The target is the spore protease YyaC: MVARSGDCRNGGRPVKTRKEIDALSRKLDGLLPVDLSNVAFLCIGTDRSTGDSLGPLVGRYLKRRGIPRVFGTLQDPCHAQNLQEHLDSLQGKFVLAIDSCLGRSTSVGRIDIGEGPLQPGAGVGKELSEAGDAHIKGIVNVGGFMEYFVLQNTRLALVDDMATAIGRAICGVFRRQSQSAMAEAAVGLEGR

The starting binder is a nanobody, numbered sequentially along its chain: QVQLVESGGGLVRPGGSLRLSCAASGSISDLLFMGWYRQAPGKQRELVARITALGRTNYADSVKGRFTISRDNAKNAVYLQMNSLKPEDTAVYYCNALDDGGGAIEYWGQGTQVTVSS

Backbone model:
Amino acid sequence: MVARSGDCRNGGRPVKTRKEIDALSRKLDGLLPVDLSNVAFLCIGTDRSTGDSLGPLVGRYLKRRGIPRVFGTLQDPCHAQNLQEHLDSLQGKFVLAIDSCLGRSTSVGRIDIGEGPLQPGAGVGKELSEAGDAHIKGIVNVGGFMEYFVLQNTRLALVDDMATAIGRAICGVFRRQSQSAMAEAAVGLEGR
Amino acid sequence: QVQLVESGGGLVRPGGSLRLSCAASGSISDLLFMGWYRQAPGKQRELVARITALGRTNYADSVKGRFTISRDNAKNAVYLQMNSLKPEDTAVYYCNALDDGGGAIEYWGQGTQVTVSS
Repeated sequence: MVARSGDCRNGGRPVKTRKEIDALSRKLDGLLPVDLSNVAFLCIGTDRSTGDSLGPLVGRYLKRRGIPRVFGTLQDPCHAQNLQEHLDSLQGKFVLAIDSCLGRSTSVGRIDIGEGPLQPGAGVGKELSEAGDAHIKGIVNVGGFMEYFVLQNTRLALVDDMATAIGRAICGVFRRQSQSAMAEAAVGLEGR
Repeated sequence: QVQLVESGGGLVRPGGSLRLSCAASGSISDLLFMGWYRQAPGKQRELVARITALGRTNYADSVKGRFTISRDNAKNAVYLQMNSLKPEDTAVYYCNALDDGGGAIEYWGQGTQVTVSS
């Protein structure tokens, strides 16, 4: 077993570096509204399989850091049966949807951020409403055949590392905008 | 490498208009967003306007209603129409873009001067 540290080249699965997290945060900064007060985070998934737990783990991370308007956690998951209720309650807000997905073997561990909605539940073959004005997809395992089994056997350590990276990237957006608002307020106070 | 080339800056009277243009050239993957920042002497660089590939816009409060950003995805170009210009708009304006490929590489232009004075 290779020793674990901050070394993303030490024979194990790469830990997201600060540079990689900063890149995610920069993409989010450009895609989210300048006014974050209208942004809601819809963290889709459940803890019934490790592969489906990315959203709930992000939601827990964000709530522990005091991020507002976070929906979907380990204790109160956002899933197929309540997704539409959440979407209805969030009309008028900018929704960032966060979910896991399955993909190519070379893409496992990748975090994709983009404009437009995502369709939740890809790994279980359900037809769910599209969600979000922007999205984050974490590729947690290989897709194709036997996807229920694949999701159940996904490494939790991978999902948790990805959730932490996503959570840190989102907190980074709030930190930078708070710092900018403080700088602008200081200039205005000096002009009084 | 990607290069951003600004044009359209200059001297204009208060109440006048200018149109800034910026085109990206070089090895471009997908520009997630493009936009404009400005920096007046002795001040920090600030966001003016930003537009995403799908056309969602964001404006600084100080320019809302006076400035309009637009984008031509086929040309990888972004434009800033600046109306009702004020002396406070005097600054160097920088084009900015983020390439989604290669780890979210961010690019900046050399800047173009906008001066609003009588």

Every structure and binding effect described here comes from computation, and none has been measured.

Q: What do the binder mutations Phe33→Glu in CDR1 and Leu54→Asn in CDR2 do?

A: They are predicted to weaken binding greatly. In the parent sequence, here the starting design, Phe33 rests against target Gly30, while Leu54 lies against target Glu115 and hydrogen-bonds to it through its own backbone. The variant cannot be placed reliably. Losing two nonpolar surfaces may be responsible, but their effects cannot be separated.

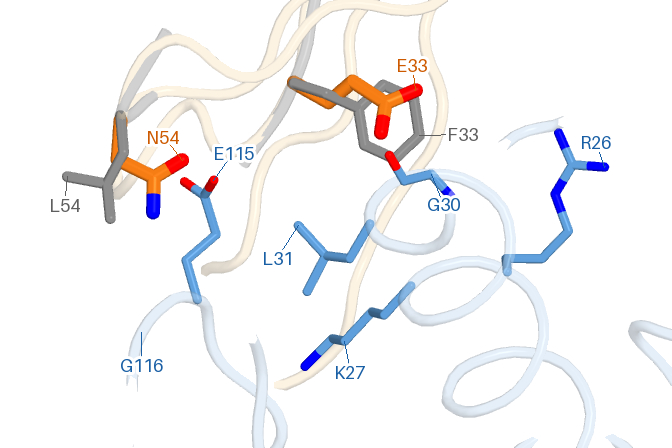
Phe33→Glu and Leu54→Asn are overlaid on the parent pose near target Gly30 and Glu115, with old side chains gray, new ones orange and target residues blue. In every panel, a dashed line is a polar contact in that particular model; the text follows the consensus of the predictions, so the two can differ.

Q: What follows from Arg56→Glu in CDR2 with Ala104→Gly in CDR3?

A: The result is a far poorer predicted binder. Arg56 forms a salt bridge with target Glu115 and leans on target Phe94, and Ala104 touches target Ala23 and Lys27. No dependable pose remains. Glutamate would plausibly repel Glu115, while glycine gives up a contacting methyl group.

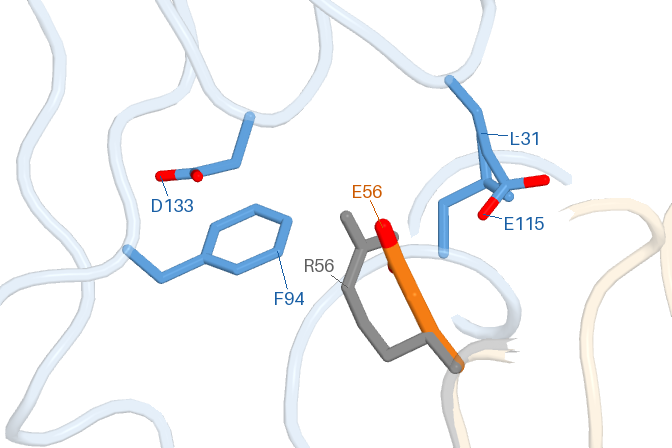
Arg56→Glu is overlaid on the parent pose beside target Phe94 and Glu115.

Q: How does Leu54→Arg fare alongside Gly101→Thr in CDR3?

A: The pair is predicted to strengthen binding and enters the parent sequence. Arg54 keeps leucine's packing and backbone hydrogen bond with target Glu115, and Arg56 gains a hydrogen bond to the backbone of target Leu31. Position 101 has no stable contact before or after. Positive charge may suit Glu115, though no new salt bridge appears and neither mutation is tested alone.

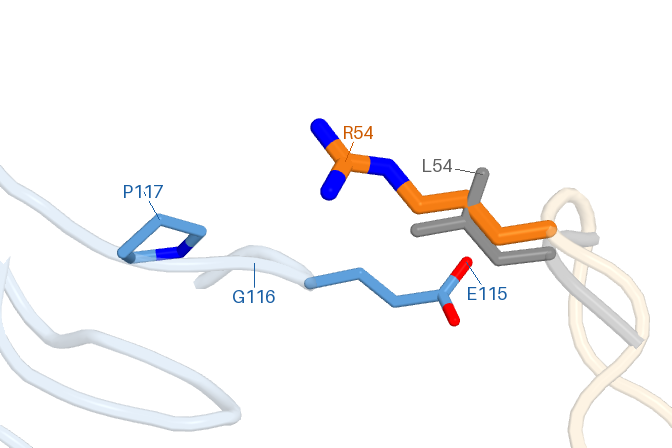
Leu54→Arg is shown with target Glu115, Gly116 and Pro117.

Q: What happens with Asp100→Ser in CDR3?

A: Predicted binding weakens sharply. Asp100 sits against target Lys27 and forms a salt bridge with it, which neutral serine cannot do. This single mutation leaves the pose uncertain, suggesting that the charge pair is an anchor.

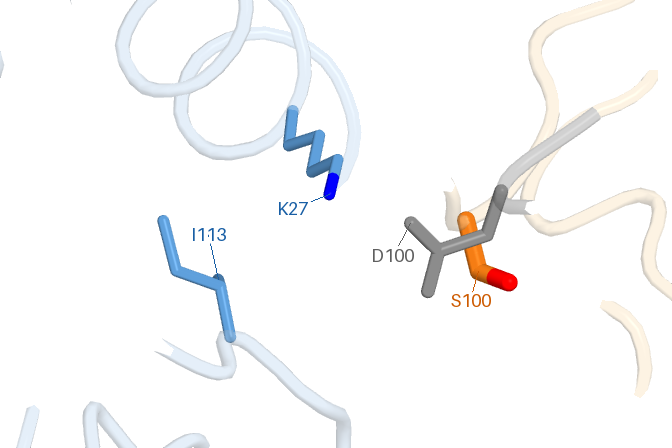
Asp100→Ser is overlaid on the parent pose near target Lys27 and Ile113.

Q: What about Arg50→Asn in CDR2 with Asp100→Glu?

A: This variant is a much poorer predicted binder, with no trustworthy pose. Despite the like charge of nearby target Arg26, Arg50 hydrogen-bonds to the backbone of target Asp29 and contacts Gly30. Asparagine may be too short for this, or glutamate's extra length may disturb the salt bridge to target Lys27.

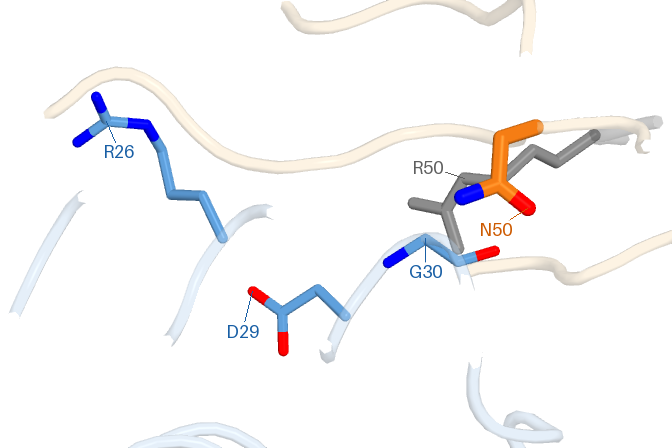
Arg50→Asn is shown with target Arg26, Asp29 and Gly30.

Q: What comes of Ala53→Arg in CDR2 with Gly103→Glu in CDR3?

A: They give a better predicted binder, and both are kept. Position 53 retains its backbone hydrogen bond to target Glu115. Position 103, which only grazed target Ala23, now makes a backbone hydrogen bond to target Arg26, as does Ala104. Thr101 makes one to target Lys27, which Leu98 now also contacts, while Glu106 loses its salt bridge to Arg26. CDR3 seems to settle more closely against the target helix.

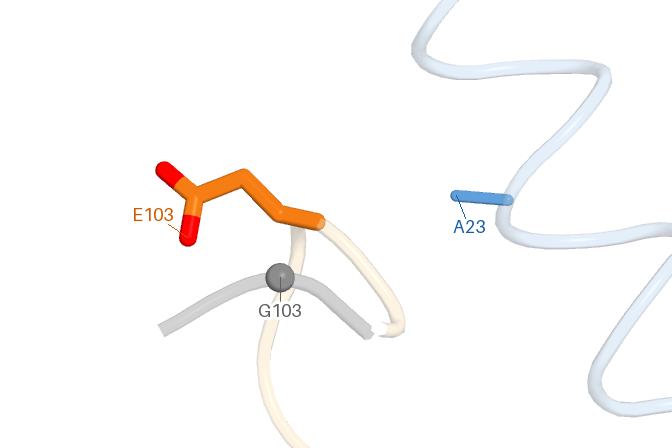
Gly103→Glu is shown near target Ala23.

Q: How do Leu98→Asp and Asp99→Glu in CDR3 affect the design?

A: They are predicted to weaken binding severely, and the pose becomes unreliable. Leu98 lies against target Arg26 and Lys27, whereas Asp99 only brushes Lys27. An acid might seem to suit these basic residues, but their long carbon chains may favor a nonpolar partner. Glu99 could also contribute.

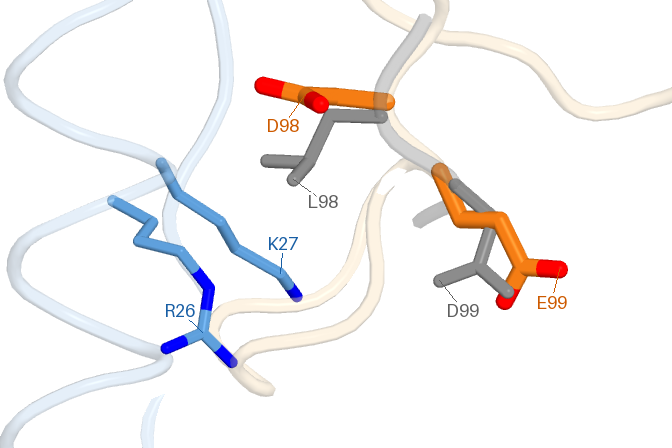
Leu98→Asp and Asp99→Glu are overlaid on the parent pose by target Arg26 and Lys27.

Q: What is the effect of Arg53→Ala with Thr101→Asn?

A: Predicted binding weakens. Position 53 loses its backbone hydrogen bond to target Glu115, and position 101 its bond to target Lys27. Glu103 and Ala104 also release target Arg26, although Glu106 regains its salt bridge there. Alanine made the Glu115 bond in earlier designs, so that bond probably depends on how the loops sit together.

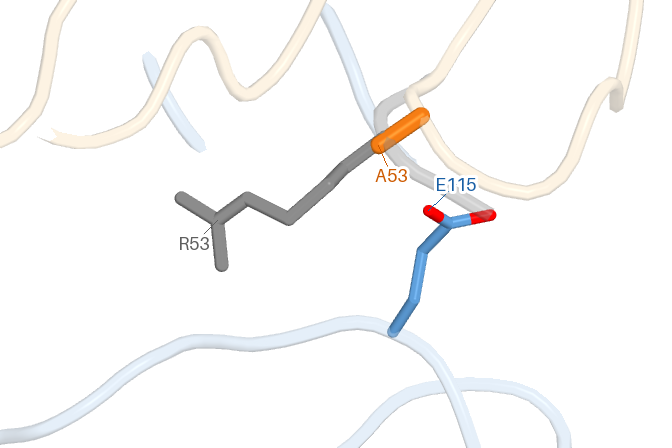
Arg53→Ala is shown beside target Glu115.

Q: What does Arg53→Asn do by itself?

A: It makes a poorer predicted binder. The backbone hydrogen bond to target Glu115 gives way to a glancing contact. Arginine may help hold this parent's loop in place, perhaps through attraction to the acidic target residue.

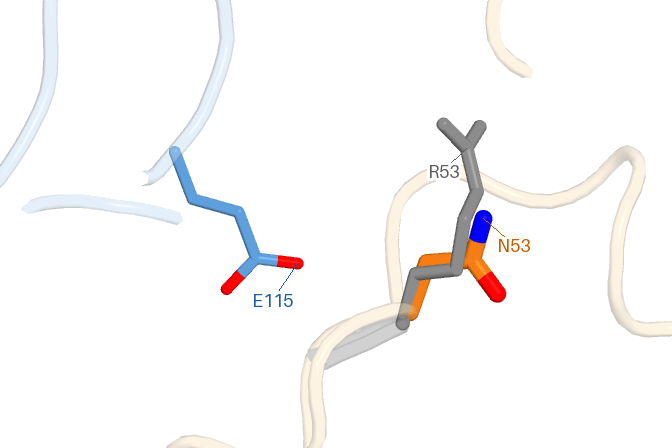
Arg53→Asn is shown beside target Glu115.

Q: How does Phe33→Trp fare with Asn58→Ser in CDR2?

A: Predicted binding is about the same, and the parent sequence stays. Tryptophan covers target Gly30 as phenylalanine does. Asn58 contacts target Pro33 and Val34 and hydrogen-bonds to the Val34 backbone, but the shorter serine scarcely reaches either. Thr52 loses contact with target Leu31, and Glu103 and Ala104 lose their bonds to target Arg26 as Glu106 regains its salt bridge. These shifts may offset one another.

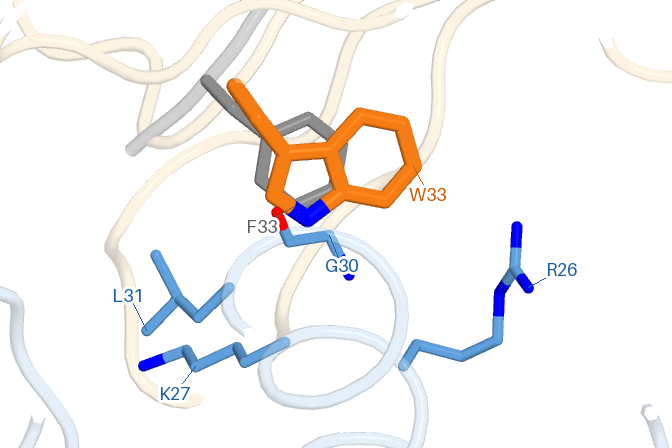
Phe33→Trp is shown with target Arg26, Lys27, Gly30 and Leu31.

Q: What results from Asn58→Thr with Glu106→Lys in CDR3?

A: The variant is a far poorer predicted binder and has no convincing pose. Branched threonine may fit badly where Asn58 meets target Pro33 and Val34. Glu106 hardly touches target Arg26, but lysine would bring a like charge near it. Either could explain the loss.

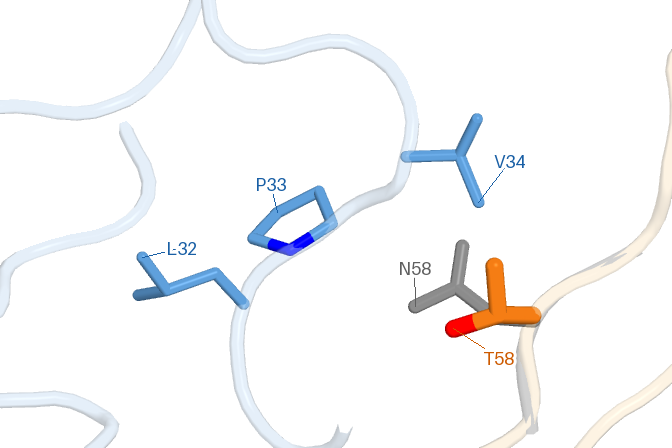
Asn58→Thr is overlaid on the parent pose near target Leu32, Pro33 and Val34.

Q: What happens with Arg56→Gly and Glu106→Leu?

A: Together they are predicted to weaken binding. Glycine gives up Arg56's hydrogen bond to the backbone of target Leu31 and its contact with Phe94, and merely skims target Glu115. Position 106 stays marginal to target Arg26. The contacts point toward the missing arginine, though this trial does not isolate it.

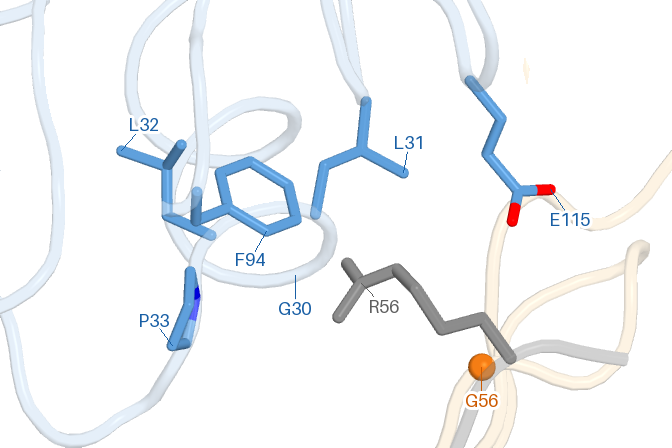
Arg56→Gly is shown with target Leu31, Phe94 and Glu115.

Q: What does Gly102→Pro in CDR3 do?

A: It is predicted to strengthen binding and joins the parent sequence. Both residues only graze target Ala23 and Lys27, so contacts do not explain the gain. Proline may stiffen the loop in a shape suited to the target.

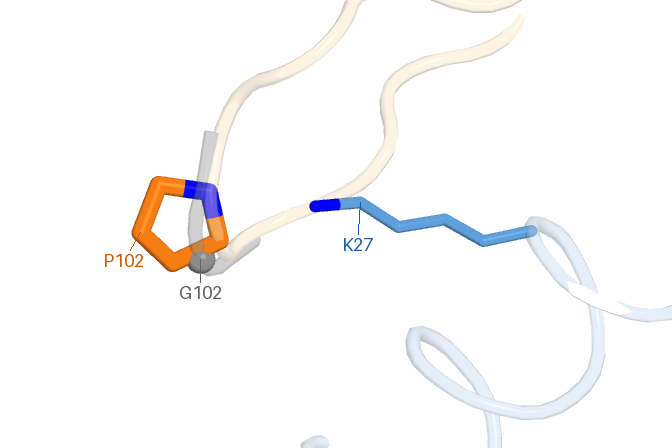
Gly102→Pro is shown near target Lys27.

Q: What follows from Met34→Thr in CDR1?

A: Predicted binding is essentially unchanged, and the mutation is not kept. Neither side chain makes lasting contact with the target, which probably explains the tolerance.

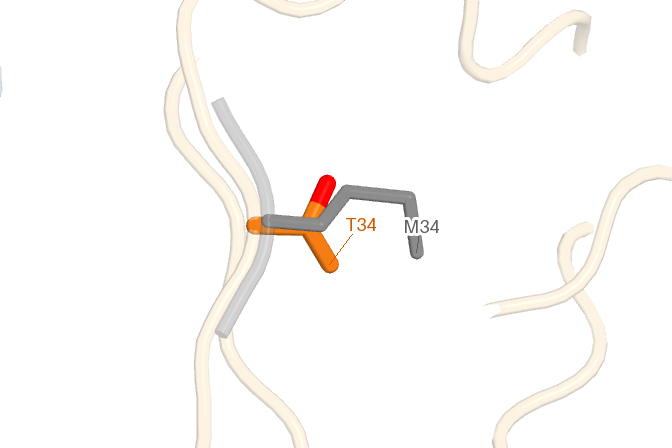
Met34→Thr is shown with no target residue close enough to draw.

Q: How do Leu98→Trp and Asp100→Tyr fare?

A: They make a much poorer predicted binder whose pose is uncertain. Tyrosine cannot replace Asp100's salt bridge to target Lys27, and tryptophan may be too bulky where Leu98 meets target Arg26 and Lys27.

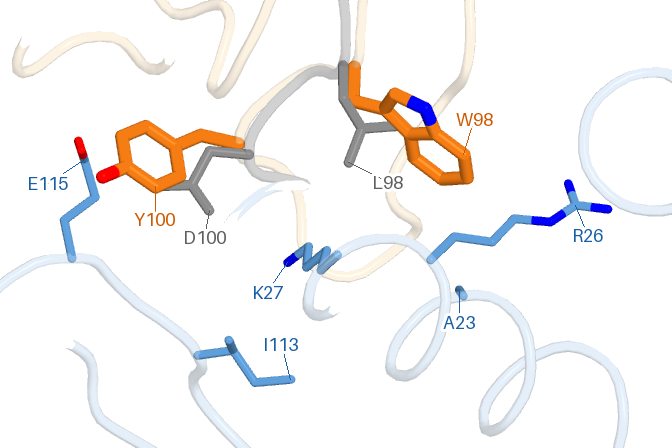
Leu98→Trp and Asp100→Tyr are shown with target Ala23, Arg26 and Lys27.

Q: What comes of Leu32→His in CDR1 with Asp99→Tyr?

A: Predicted binding weakens greatly. His32 keeps leucine's contacts with target Lys27 and Leu31 and adds a hydrogen bond to the Lys27 backbone, while position 99 loses its faint touch on Lys27. The contacts do not account for so large a loss. Burying a polar ring or removing a negative charge might contribute.

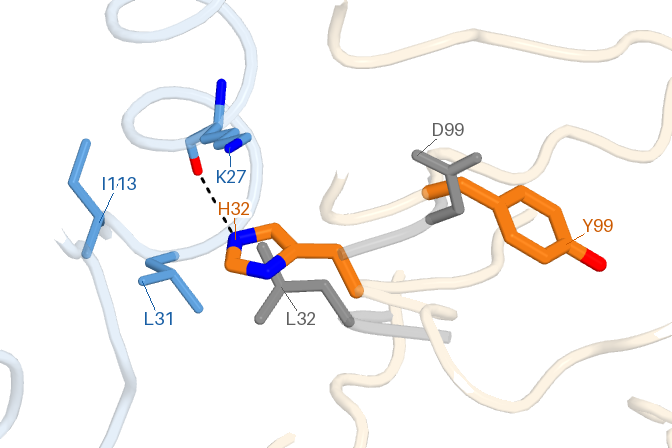
Leu32→His and Asp99→Tyr are shown with target Lys27, Leu31 and Ile113.

The best design carries Ala53→Arg, Leu54→Arg, Gly101→Thr, Gly102→Pro and Gly103→Glu. It is a far better predicted binder than the start, with a confidently modelled interface: QVQLVESGGGLVRPGGSLRLSCAASGSISDLLFMGWYRQAPGKQRELVARITRRGRTNYADSVKGRFTISRDNAKNAVYLQMNSLKPEDTAVYYCNALDDTPEAIEYWGQGTQVTVSS

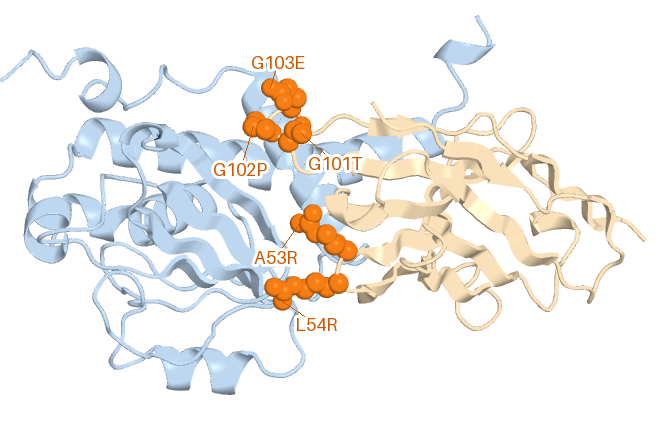
The whole final complex is shown with the target pale blue, the binder pale orange and the mutated side chains as orange spheres.

The predictions favor a binder that holds both the target's helical surface from Ala23 to Leu31 and its strand residue Glu115. Along the helix, they favor binder Asp100 paired with target Lys27, nonpolar side chains at binder positions 32, 98 and 104, and an aromatic ring at 33 over target Gly30. Proline at 102 helps, in a CDR3 whose backbone hydrogen-bonds to target Arg26 and Lys27.

In CDR2, the favored pattern has Thr52 and the Arg54 backbone bonding to target Glu115, with arginine also at 53. Long side chains at Arg50 and Arg56 reach the target backbone at Asp29 and Leu31, and Asn58 rests on target Pro33 and Val34.

The clearest changes to avoid are serine at 100 and asparagine at 53. Paired mutations also caution against shortening Arg50 or Arg56, placing acids at 33, 56 or 98, adding bulky rings at 98 to 100, and putting lysine near target Arg26.